The surface this binder covers on the ppGpp-regulated growth inhibitor from Listeria is a hydrophobic patch with polar borders. A helix rich in leucine and isoleucine lies beside a loop carrying phenylalanine and proline, with acidic residues along the helix and a more polar stretch of loop and strand nearby.

The target sequence is: MTSGNTELLRSGQIIMLNLSPTSGHRTCLVLSDQIPNSNMVSVAAITSTIRRFPLHIDLPEGLITSGQVLLEQNRMVDANARGFKIIEEVPLGVMDEAKDLLSILFDI

The starting design, an 86-residue minibinder, is: DEEEFEEYSPEYYEQIERMLENAAGFLIDADARGEPLSDRELRALARLAEAFARLKPHFPPDESSRERIEVMEEGVAIFREYLAAQ

Structure prediction before any mutation:
């Protein structure tokens, strides 16, 4: 077991996720806590382009990251295999808004 | 070095359809059981109904998509009846 080199992601973190050598990195909001012994987490893409759509969540002012969370563009990823860097955590209001929608979308 | 996701890529159409169908199923089941909806659930369902309306013209024209759209339309109809009864 390699100590100190693997972090468990938590819901509410904004990460830079390595998509591929050709696609580069993508900014994402972590939607689920990573379970020990599982490398899979749910993430939603973040875009700097502002478009009005009911499933987009505006990021508040004052964060390092600006733009909107695209909840309709969520997916499960193996973040450890892809490589990631934690940027920041969002305020609870962002996650409360996301959870309101996700609880119905995933019947949770 | 940032890449935006394609808004309506093929992999996300099926995901979006399943997500909206799940939301419709939630409402259909709640209605069948006579369960009241919370204010938070009502607000979320309103956003999901709007998302369905805006995405519906872009769903693929195959048989499985049509079947899912029928479920989603049943959910929207129930939601509108619920709001009218408020």
């Amino acid at each position: 077991m390699t100590s100190g080199n693997t972090e468990l992601l938590r819901s509410g973190q904004i990460i830079m996720l390595n998509l591929s050598p050709t696609s580069g990195h993508r900014t994402c909001l972590v939607l689920s806590d990573q379970i020990p012994n599982s490398n899979m987490v749910s993430v939603a893409a973040i875009t700097s382009t502002i478009r009005r759509f009911p499933l987009h969540i505006d990021l508040p002012e004052g964060l390092i990251t600006s733009g909107q969370v695209l909840l309709e563009q969520n997916r499960m990823v193996d973040a450890n295999a892809r490589g990631f860097k934690i940027i920041e955590e969002v305020p609870l209001g962002v996650m409360d808004e996301a959870k309101d929608l996700l609880s119905i979308l995933f019947d949770i | 070095d940032e890449e935006e996701f394609e808004e309506y890529s093929p992999e996300y159409y099926e995901q979006i359809e399943r997500m909206l169908e799940n939301a419709a199923g939630f409402l259909i089941d709640a209605d069948a059981r006579g369960e009241p909806l919370s204010d938070r659930e009502l607000r979320a369902l309103a956003r999901l109904a709007e998302a369905f309306a805006r995405l519906k013209p872009h769903f693929p024209p195959d048989e499985s998509s049509r079947e899912r759209i029928e479920v989603m339309e049943e959910g929207v109809a129930i939601f509108r009846e619920y709001l009218a009864a408020q």

The binder's second helix lies across the target's F53, P54, L55, L101 and I104. Its first helix covers target I104 to F106 and E72 to N74, while its N-terminal loop reaches toward target R26 and R75. All structures and binding changes described here are computed, not measured. Each trial mutates the binder and is compared with the baseline, the best design so far.

Trial 1 makes the variant E6L/R47S/R54I, and the result is a loss of predicted affinity. In the baseline, binder R47 hydrogen-bonds to the backbone of target P54 and H56, rests against L101 and forms a salt bridge with E97. Binder R54 bonds to the backbone of target R52, while E6 only grazes the target. The variant has no reliable modelled placement. Serine and isoleucine cannot reproduce an arginine's long polar reach, which is a plausible cause, though no single mutation can be blamed.

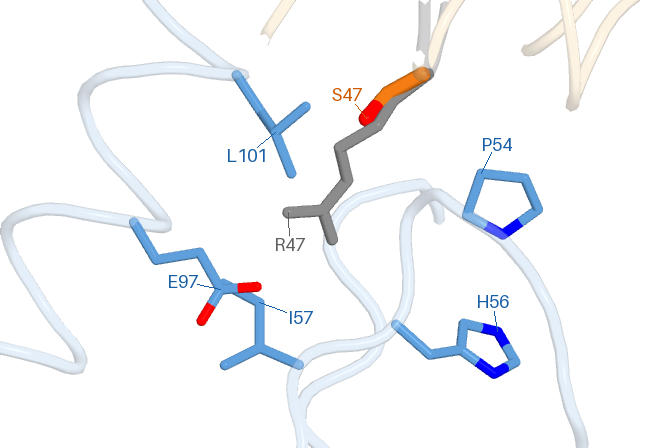
R47S near target P54, H56, E97 and L101, with the old side chain in gray, the new one in orange and target residues in blue. In every panel, a dashed line is a polar contact in that particular model; the text counts only contacts that most of the models share.

Trial 2 is M19L/A23V/R47H. Put simply, it is predicted to make this binder stick less tightly. Binder M19 had been lying against target L105 and F106, with A23 just brushing target I104. The new contacts are uncertain, but histidine is shorter than arginine and usually uncharged, so it probably cannot span the target's backbone at P54 and its acidic E97.

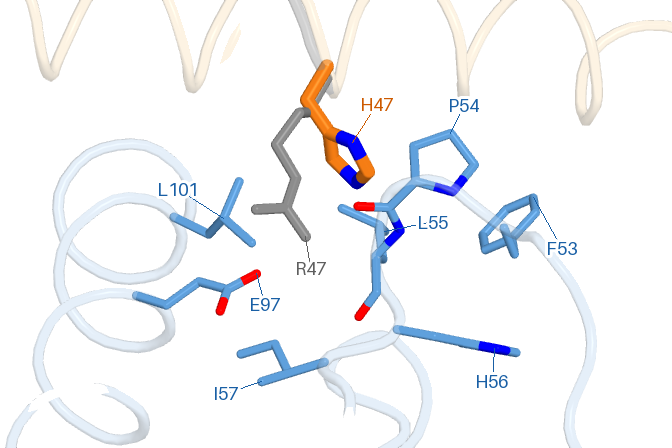
R47H, overlaid on the earlier design's pose, near target P54, H56, E97 and L101.

Trial 3 sets E2N/F5L/R47H against the baseline, and the variant is predicted to bind more weakly. Binder E2 had little contact, whereas F5 sat against target R26, A45, Q73 and R75. Again no dependable complex emerges. Every variant so far has replaced binder R47, which suggests that this arginine matters, although it has not been changed alone.

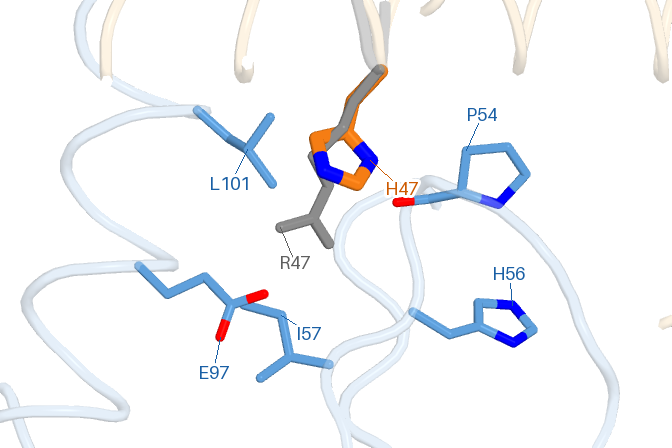
R47H beside target P54, H56, I57, E97 and L101.

Trial 4 brings Y12W/M19Q/D-for-E at position 50, written Y12W/M19Q/E50D. Think of it as a predicted upgrade to binding, and the new baseline. In the first helix, W12 keeps the tyrosine's contact with target Q73, extends over E72 and hydrogen-bonds to its backbone. Binder Q19 still lies against target L105 and F106, but its amide adds a hydrogen bond to N74. Binder D50 touches target P54 as the glutamate did.

Nearby, binder Q15 trades a bond to the target's E72 backbone for one to N74, and binder F5 loses target A45 and R75. Better pairing with the target's polar E72 to N74 segment is a likely explanation, but the mutations arrive together and none can claim the credit.

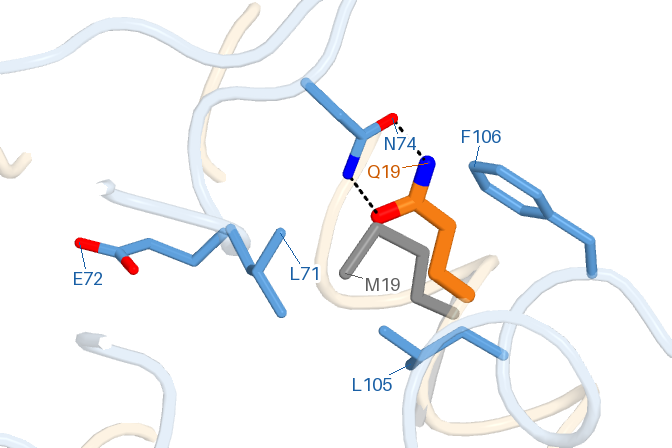
M19Q among target E72, N74, L105 and F106.

In trial 5, with E3F/F5L, predicted affinity goes up, and both mutations are kept. In the baseline's N-terminal loop, E3 had no lasting contact by this point and F5 only skimmed target Q73. Now binder F3 lies against target L19, R26 and R75, and binder L5 settles on Q73. An aromatic ring can cover both a leucine and the flat faces and carbon stems of arginines, so the loop may use its phenylalanine better at position 3.

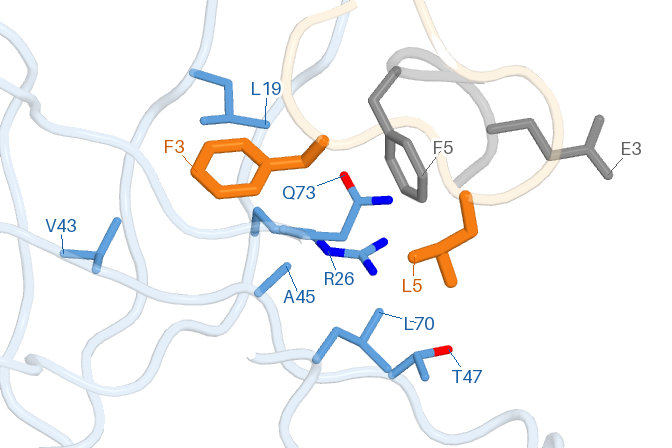
E3F/F5L near target L19, R26, A45 and Q73, with the old binder overlaid on the new pose.

Trial 6 tests E7Y, and the verdict is reduced predicted binding. Binder E7, in the same loop, had no stable partner in this baseline. The tyrosine reaches target R51, H56 and L70 and hydrogen-bonds to H56 and E72. However, binder Q15 and Q19 lose their hydrogen bonds to target N74. The tyrosine's local gains seem to come at the expense of the first helix.

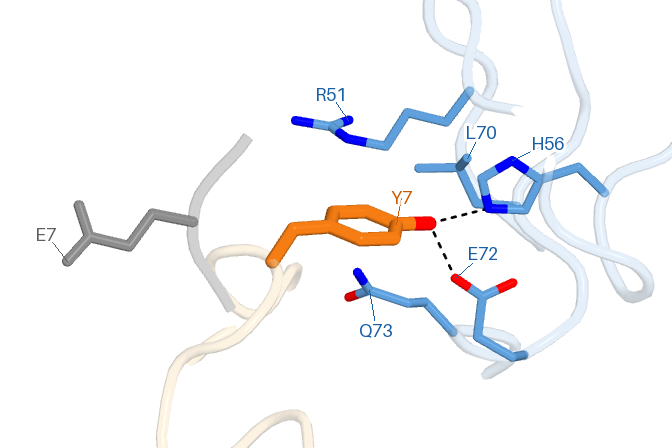
E7Y near target R51, H56, L70 and E72, with the old binder overlaid on the new pose.

Trial 7 makes the variant D29R, giving a gain in predicted affinity, and R29 joins the baseline. The aspartate, on the first helix, made no consistent contact, while the arginine forms a salt bridge with target D107. A long, positive side chain appears to suit this acidic edge better than a short, negative one. Binder E7 also comes to rest against target Q73.

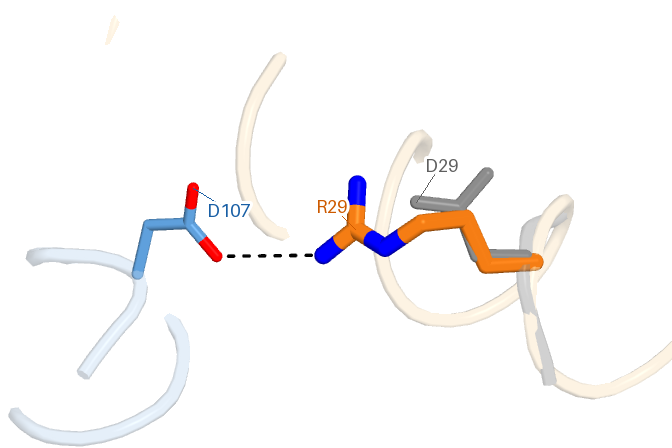
D29R and target D107.

Trial 8 tries E7Y on the updated baseline. Put simply, the binder is predicted to stick far less tightly. Position 7 leaves target Q73 for R51 and H56, with hydrogen bonds to H56 and E72. Meanwhile binder W12 loses its hold on target E72, and binder Q15 its bond to the N74 backbone. The tyrosine may be competing with the tryptophan for the same part of the target.

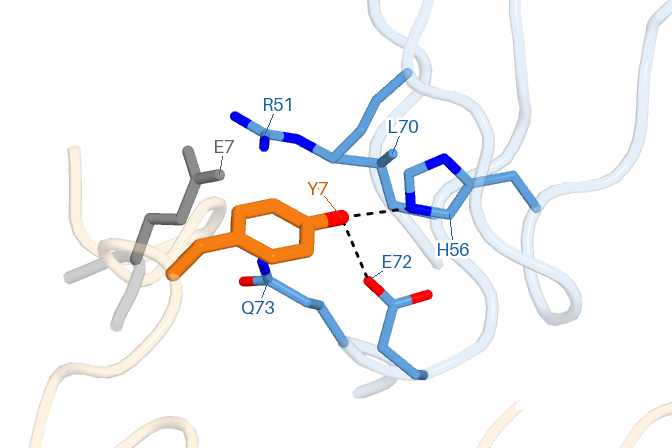
E7Y near target R51, H56, E72 and Q73, with the old binder overlaid on the new pose.

Trial 9 compares Y8G with the baseline, and the variant binds far more weakly in the prediction. Neither residue at this loop position holds on to the target, so direct contacts do not explain it. Elsewhere, binder F3 moves from target A45 toward L17, C28 and V43, binder E7 leaves Q73, and binder W12 loses its bond to the E72 backbone. Flexible glycine may loosen a loop that the tyrosine helped to shape.

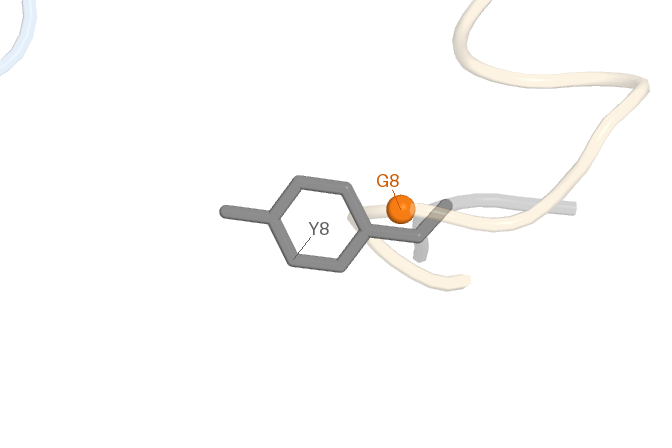
Y8G, with no target residue close enough to be drawn.

Trial 10 is S65T, best thought of as a roughly neutral mutation for predicted binding, so the baseline keeps serine. Position 65 is on the third helix, and neither side chain engages the target. Binder F3 loses its contact with target A45, apparently at little cost.

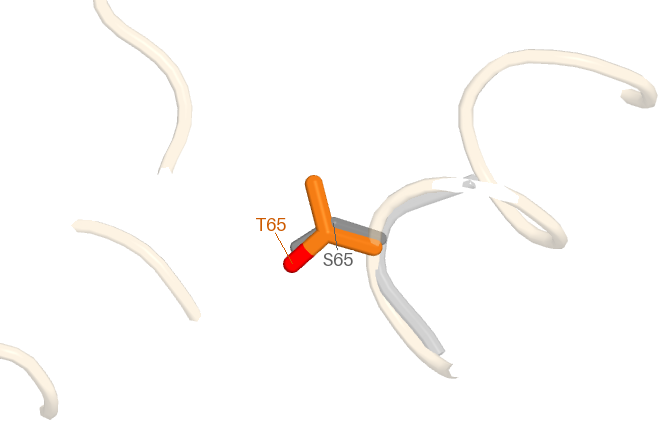
S65T, with no target residue near enough to appear.

In trial 11, with E41H/L48F/E67R, predicted affinity goes down. On the second helix, H41 gains a contact with target I104, and binder F48 adds target L55 to the leucine's partners L101, I104 and L105. Binder position 67 stays out of contact. Yet the binder shifts, losing the bond from its W12 to the target's E72 backbone. Extra bulk against the hydrophobic patch may displace it, though the individual effects cannot be separated.

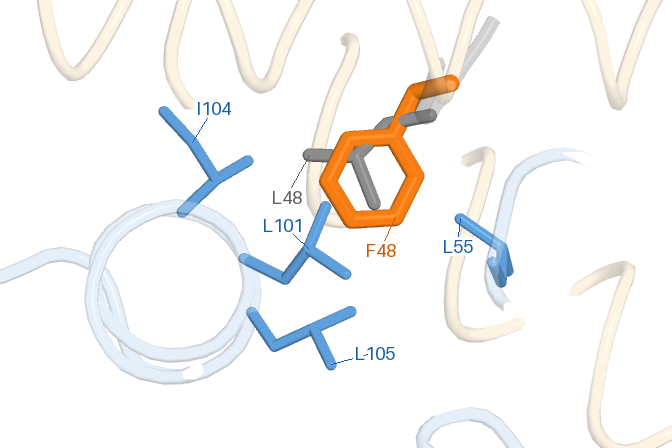
L48F among target L55, L101, I104 and L105.

Trial 12 combines Q15I/N22I/A44G, and the computed verdict is reduced binding. Binder Q15 had hydrogen-bonded to target N74, and binder N22 to the backbone of L105. The isoleucines touch target Q73 and L105 respectively, but their side chains cannot form hydrogen bonds. Glycine at 44 retains only a trace of the alanine's contact with target D100. The binder shifts and its Q19 also lets go of N74, suggesting that the amides help hold the first helix in register.

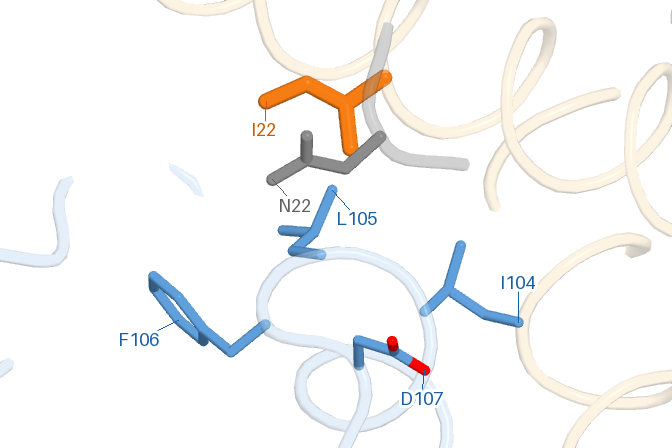
N22I beside target I104, L105, F106 and D107.

Trial 13 makes the variant E7Y/R54M, with a large loss of predicted affinity. Binder M54 keeps the arginine's contacts with target F53 and P54 but drops its bond to the R52 backbone. Binder Y7 again bonds to target H56 and E72, while W12 loses target E72 and Q19 its bond to target N74. Since E7Y alone produces a large loss, this says little about the methionine.

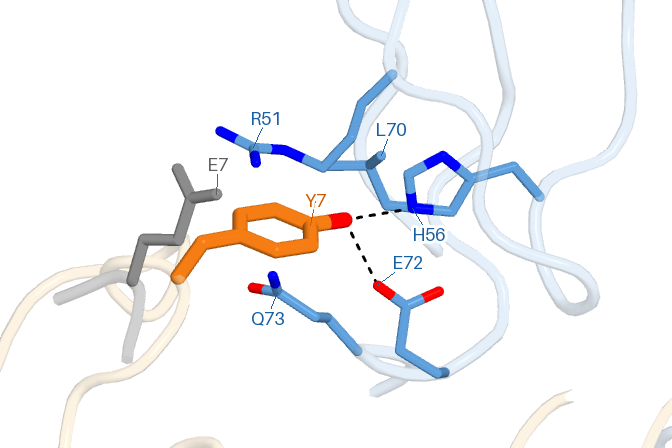
E7Y beside target R51, H56 and E72, with the old binder superimposed on the new pose.

Trial 14 is E7Y/E14A/L48F. Think of it as a large predicted downgrade to binding. Binder Y7 moves from target Q73 to R51 and H56, this time without hydrogen bonds, and position 14 stays off the interface. Binder F48 keeps target I104 but exchanges L101 and L105 for P54 and L55. The whole binder moves, and both W12 and Q15 lose their bonds to the target backbone. E7Y could account for the drop, with the larger ring at 48 possibly contributing.

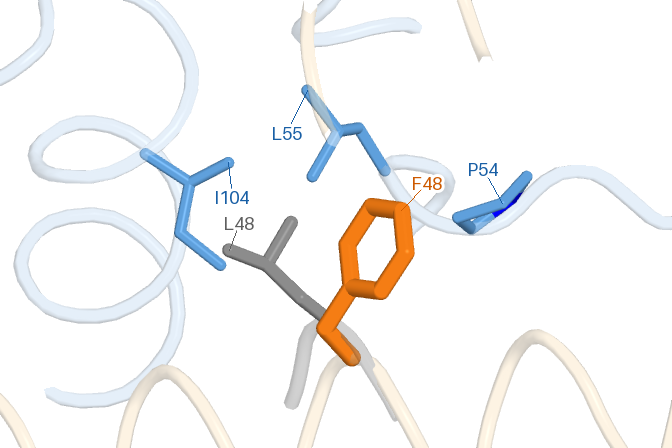
L48F near target P54, L55 and I104, with the old binder superimposed on the new pose.

In trial 15, with Q15M, predicted affinity goes down. The binder's glutamine had bonded to both the backbone and side chain of target N74, which methionine only brushes. Binder E7 also slips off target Q73. Because methionine is similar in size to glutamine, this single mutation is good evidence that the amide is what counts here.

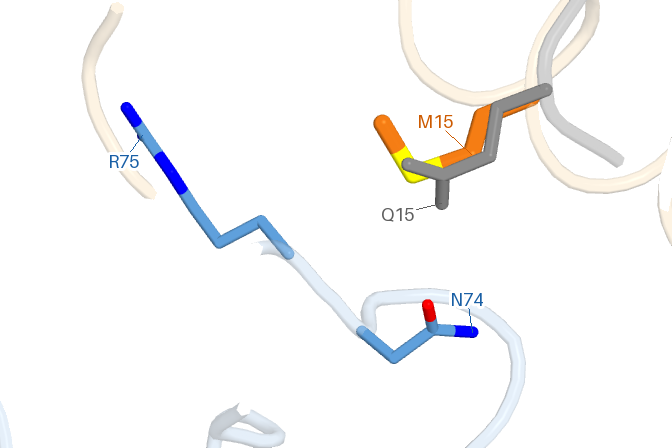
Q15M beside target N74 and R75.

Trial 16 pairs E7Y/E41H, and the verdict is sharply reduced predicted binding. Binder E7 had rested on target Q73, while E41 had no regular partner in this baseline. The variant cannot be placed on the target with confidence, so its contacts offer no explanation, but the result agrees with the other E7Y variants.

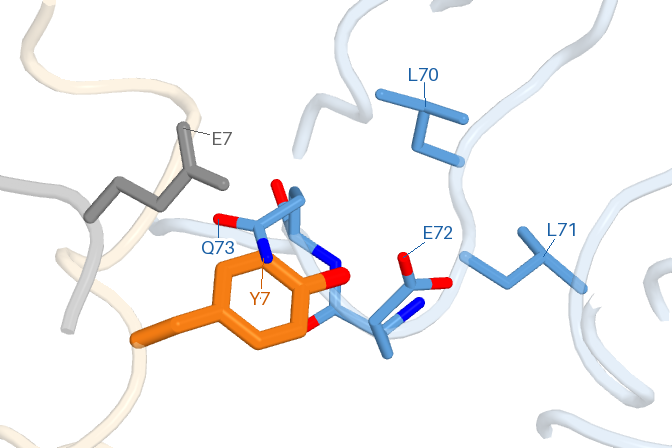
E7Y, overlaid on the earlier design's pose, near target L70, L71, E72 and Q73.

Trial 17 makes the variant E7Y/A44G/L55V, and predicted affinity falls steeply. Binder V55 still meets target F53, while G44 mostly gives up the alanine's contact with target D100. Binder Y7 again bonds to target H56 and E72, the binder shifts, and its W12 comes away from E72. That resembles E7Y alone, so the cost of the two smaller side chains remains unclear.

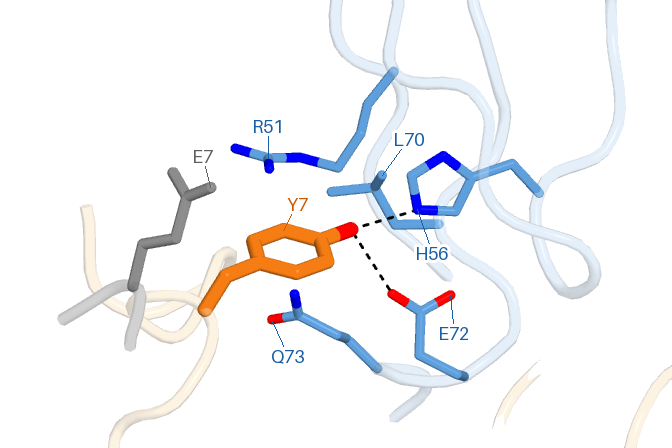
E7Y among target R51, H56, L70 and E72, with the old binder superimposed on the new pose.

Trial 18 is Q15M/L48E/D50Y. Put simply, this binder is expected to stick far less tightly. It gives up the amide that bonded to target N74, puts a charge where binder L48 nestled among target L101, I104 and L105, and enlarges the residue beside target P54. No trustworthy structure results. Burying a glutamate in a hydrophobic patch is probably costly, but Q15M is already unfavorable alone and the effect of D50Y is unknown.

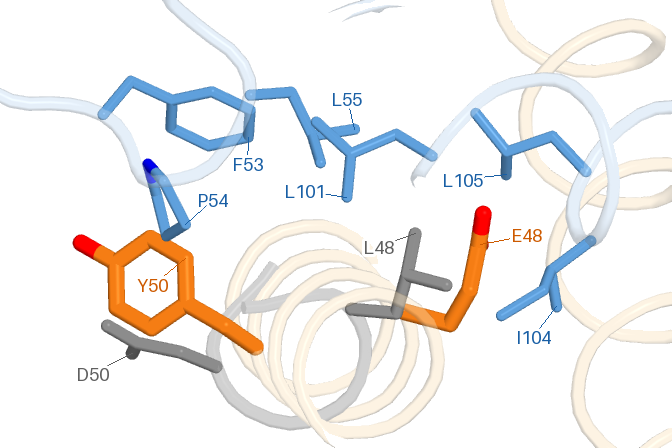
L48E/D50Y, overlaid on the earlier design's pose, near target P54, L55, L101, I104 and L105.

Trial 19 sets R54Q against the baseline, and the two are predicted to bind about the same, so arginine stays. The glutamine keeps the contacts with target F53 and P54 and loses the hydrogen bond to the R52 backbone. That bond therefore seems dispensable, which also makes its loss a less likely explanation for trial 1.

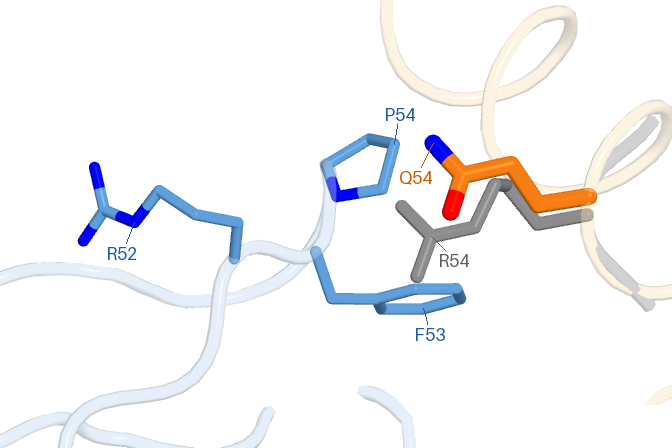
R54Q beside target R52, F53 and P54.

The best design overall is the one from trial 7, carrying E3F/F5L/Y12W/M19Q/D29R/E50D. It is predicted to bind far better than the starting design, and its interface is modelled with confidence.

Its sequence is: DEFELEEYSPEWYEQIERQLENAAGFLIRADARGEPLSDRELRALARLADAFARLKPHFPPDESSRERIEVMEEGVAIFREYLAAQ

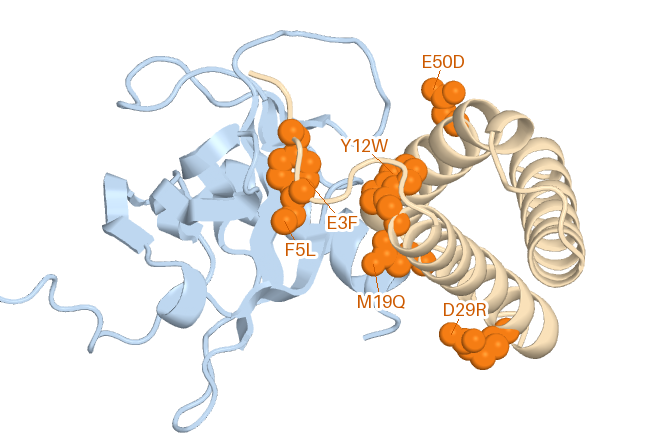
The whole final complex, with the target in pale blue, the binder in pale orange and side chains that differ from the start as orange spheres.

Against this target, the predictions favor a hydrophobic center held in place by specific polar contacts. Binder F26, L45 and L48 cover the target helix around I104, while binder A51 and L55 cover the loop around target F53. Leucine is the preferred residue at 48, since variants with phenylalanine or glutamate there fare worse, though always alongside other mutations. Arginines at binder positions 29, 40 and 47 pair with target D107, D100 and E97 respectively, and every variant lacking R47 is predicted to be weaker. Position 54 accepts glutamine about as well as arginine.

On the first helix, the predictions favor tryptophan at 12 and glutamines at 15 and 19, hydrogen-bonding to the target's E72 to N74 segment, with asparagine at 22 bonding to the backbone of target L105. In the binder's N-terminal loop they favor F3 with L5, and keeping E7 and Y8. They argue against a hydrophobic replacement at 15, glycine at 8 and tyrosine at 7, whose new contacts repeatedly come with the loss of hydrogen bonds between the first helix and the target.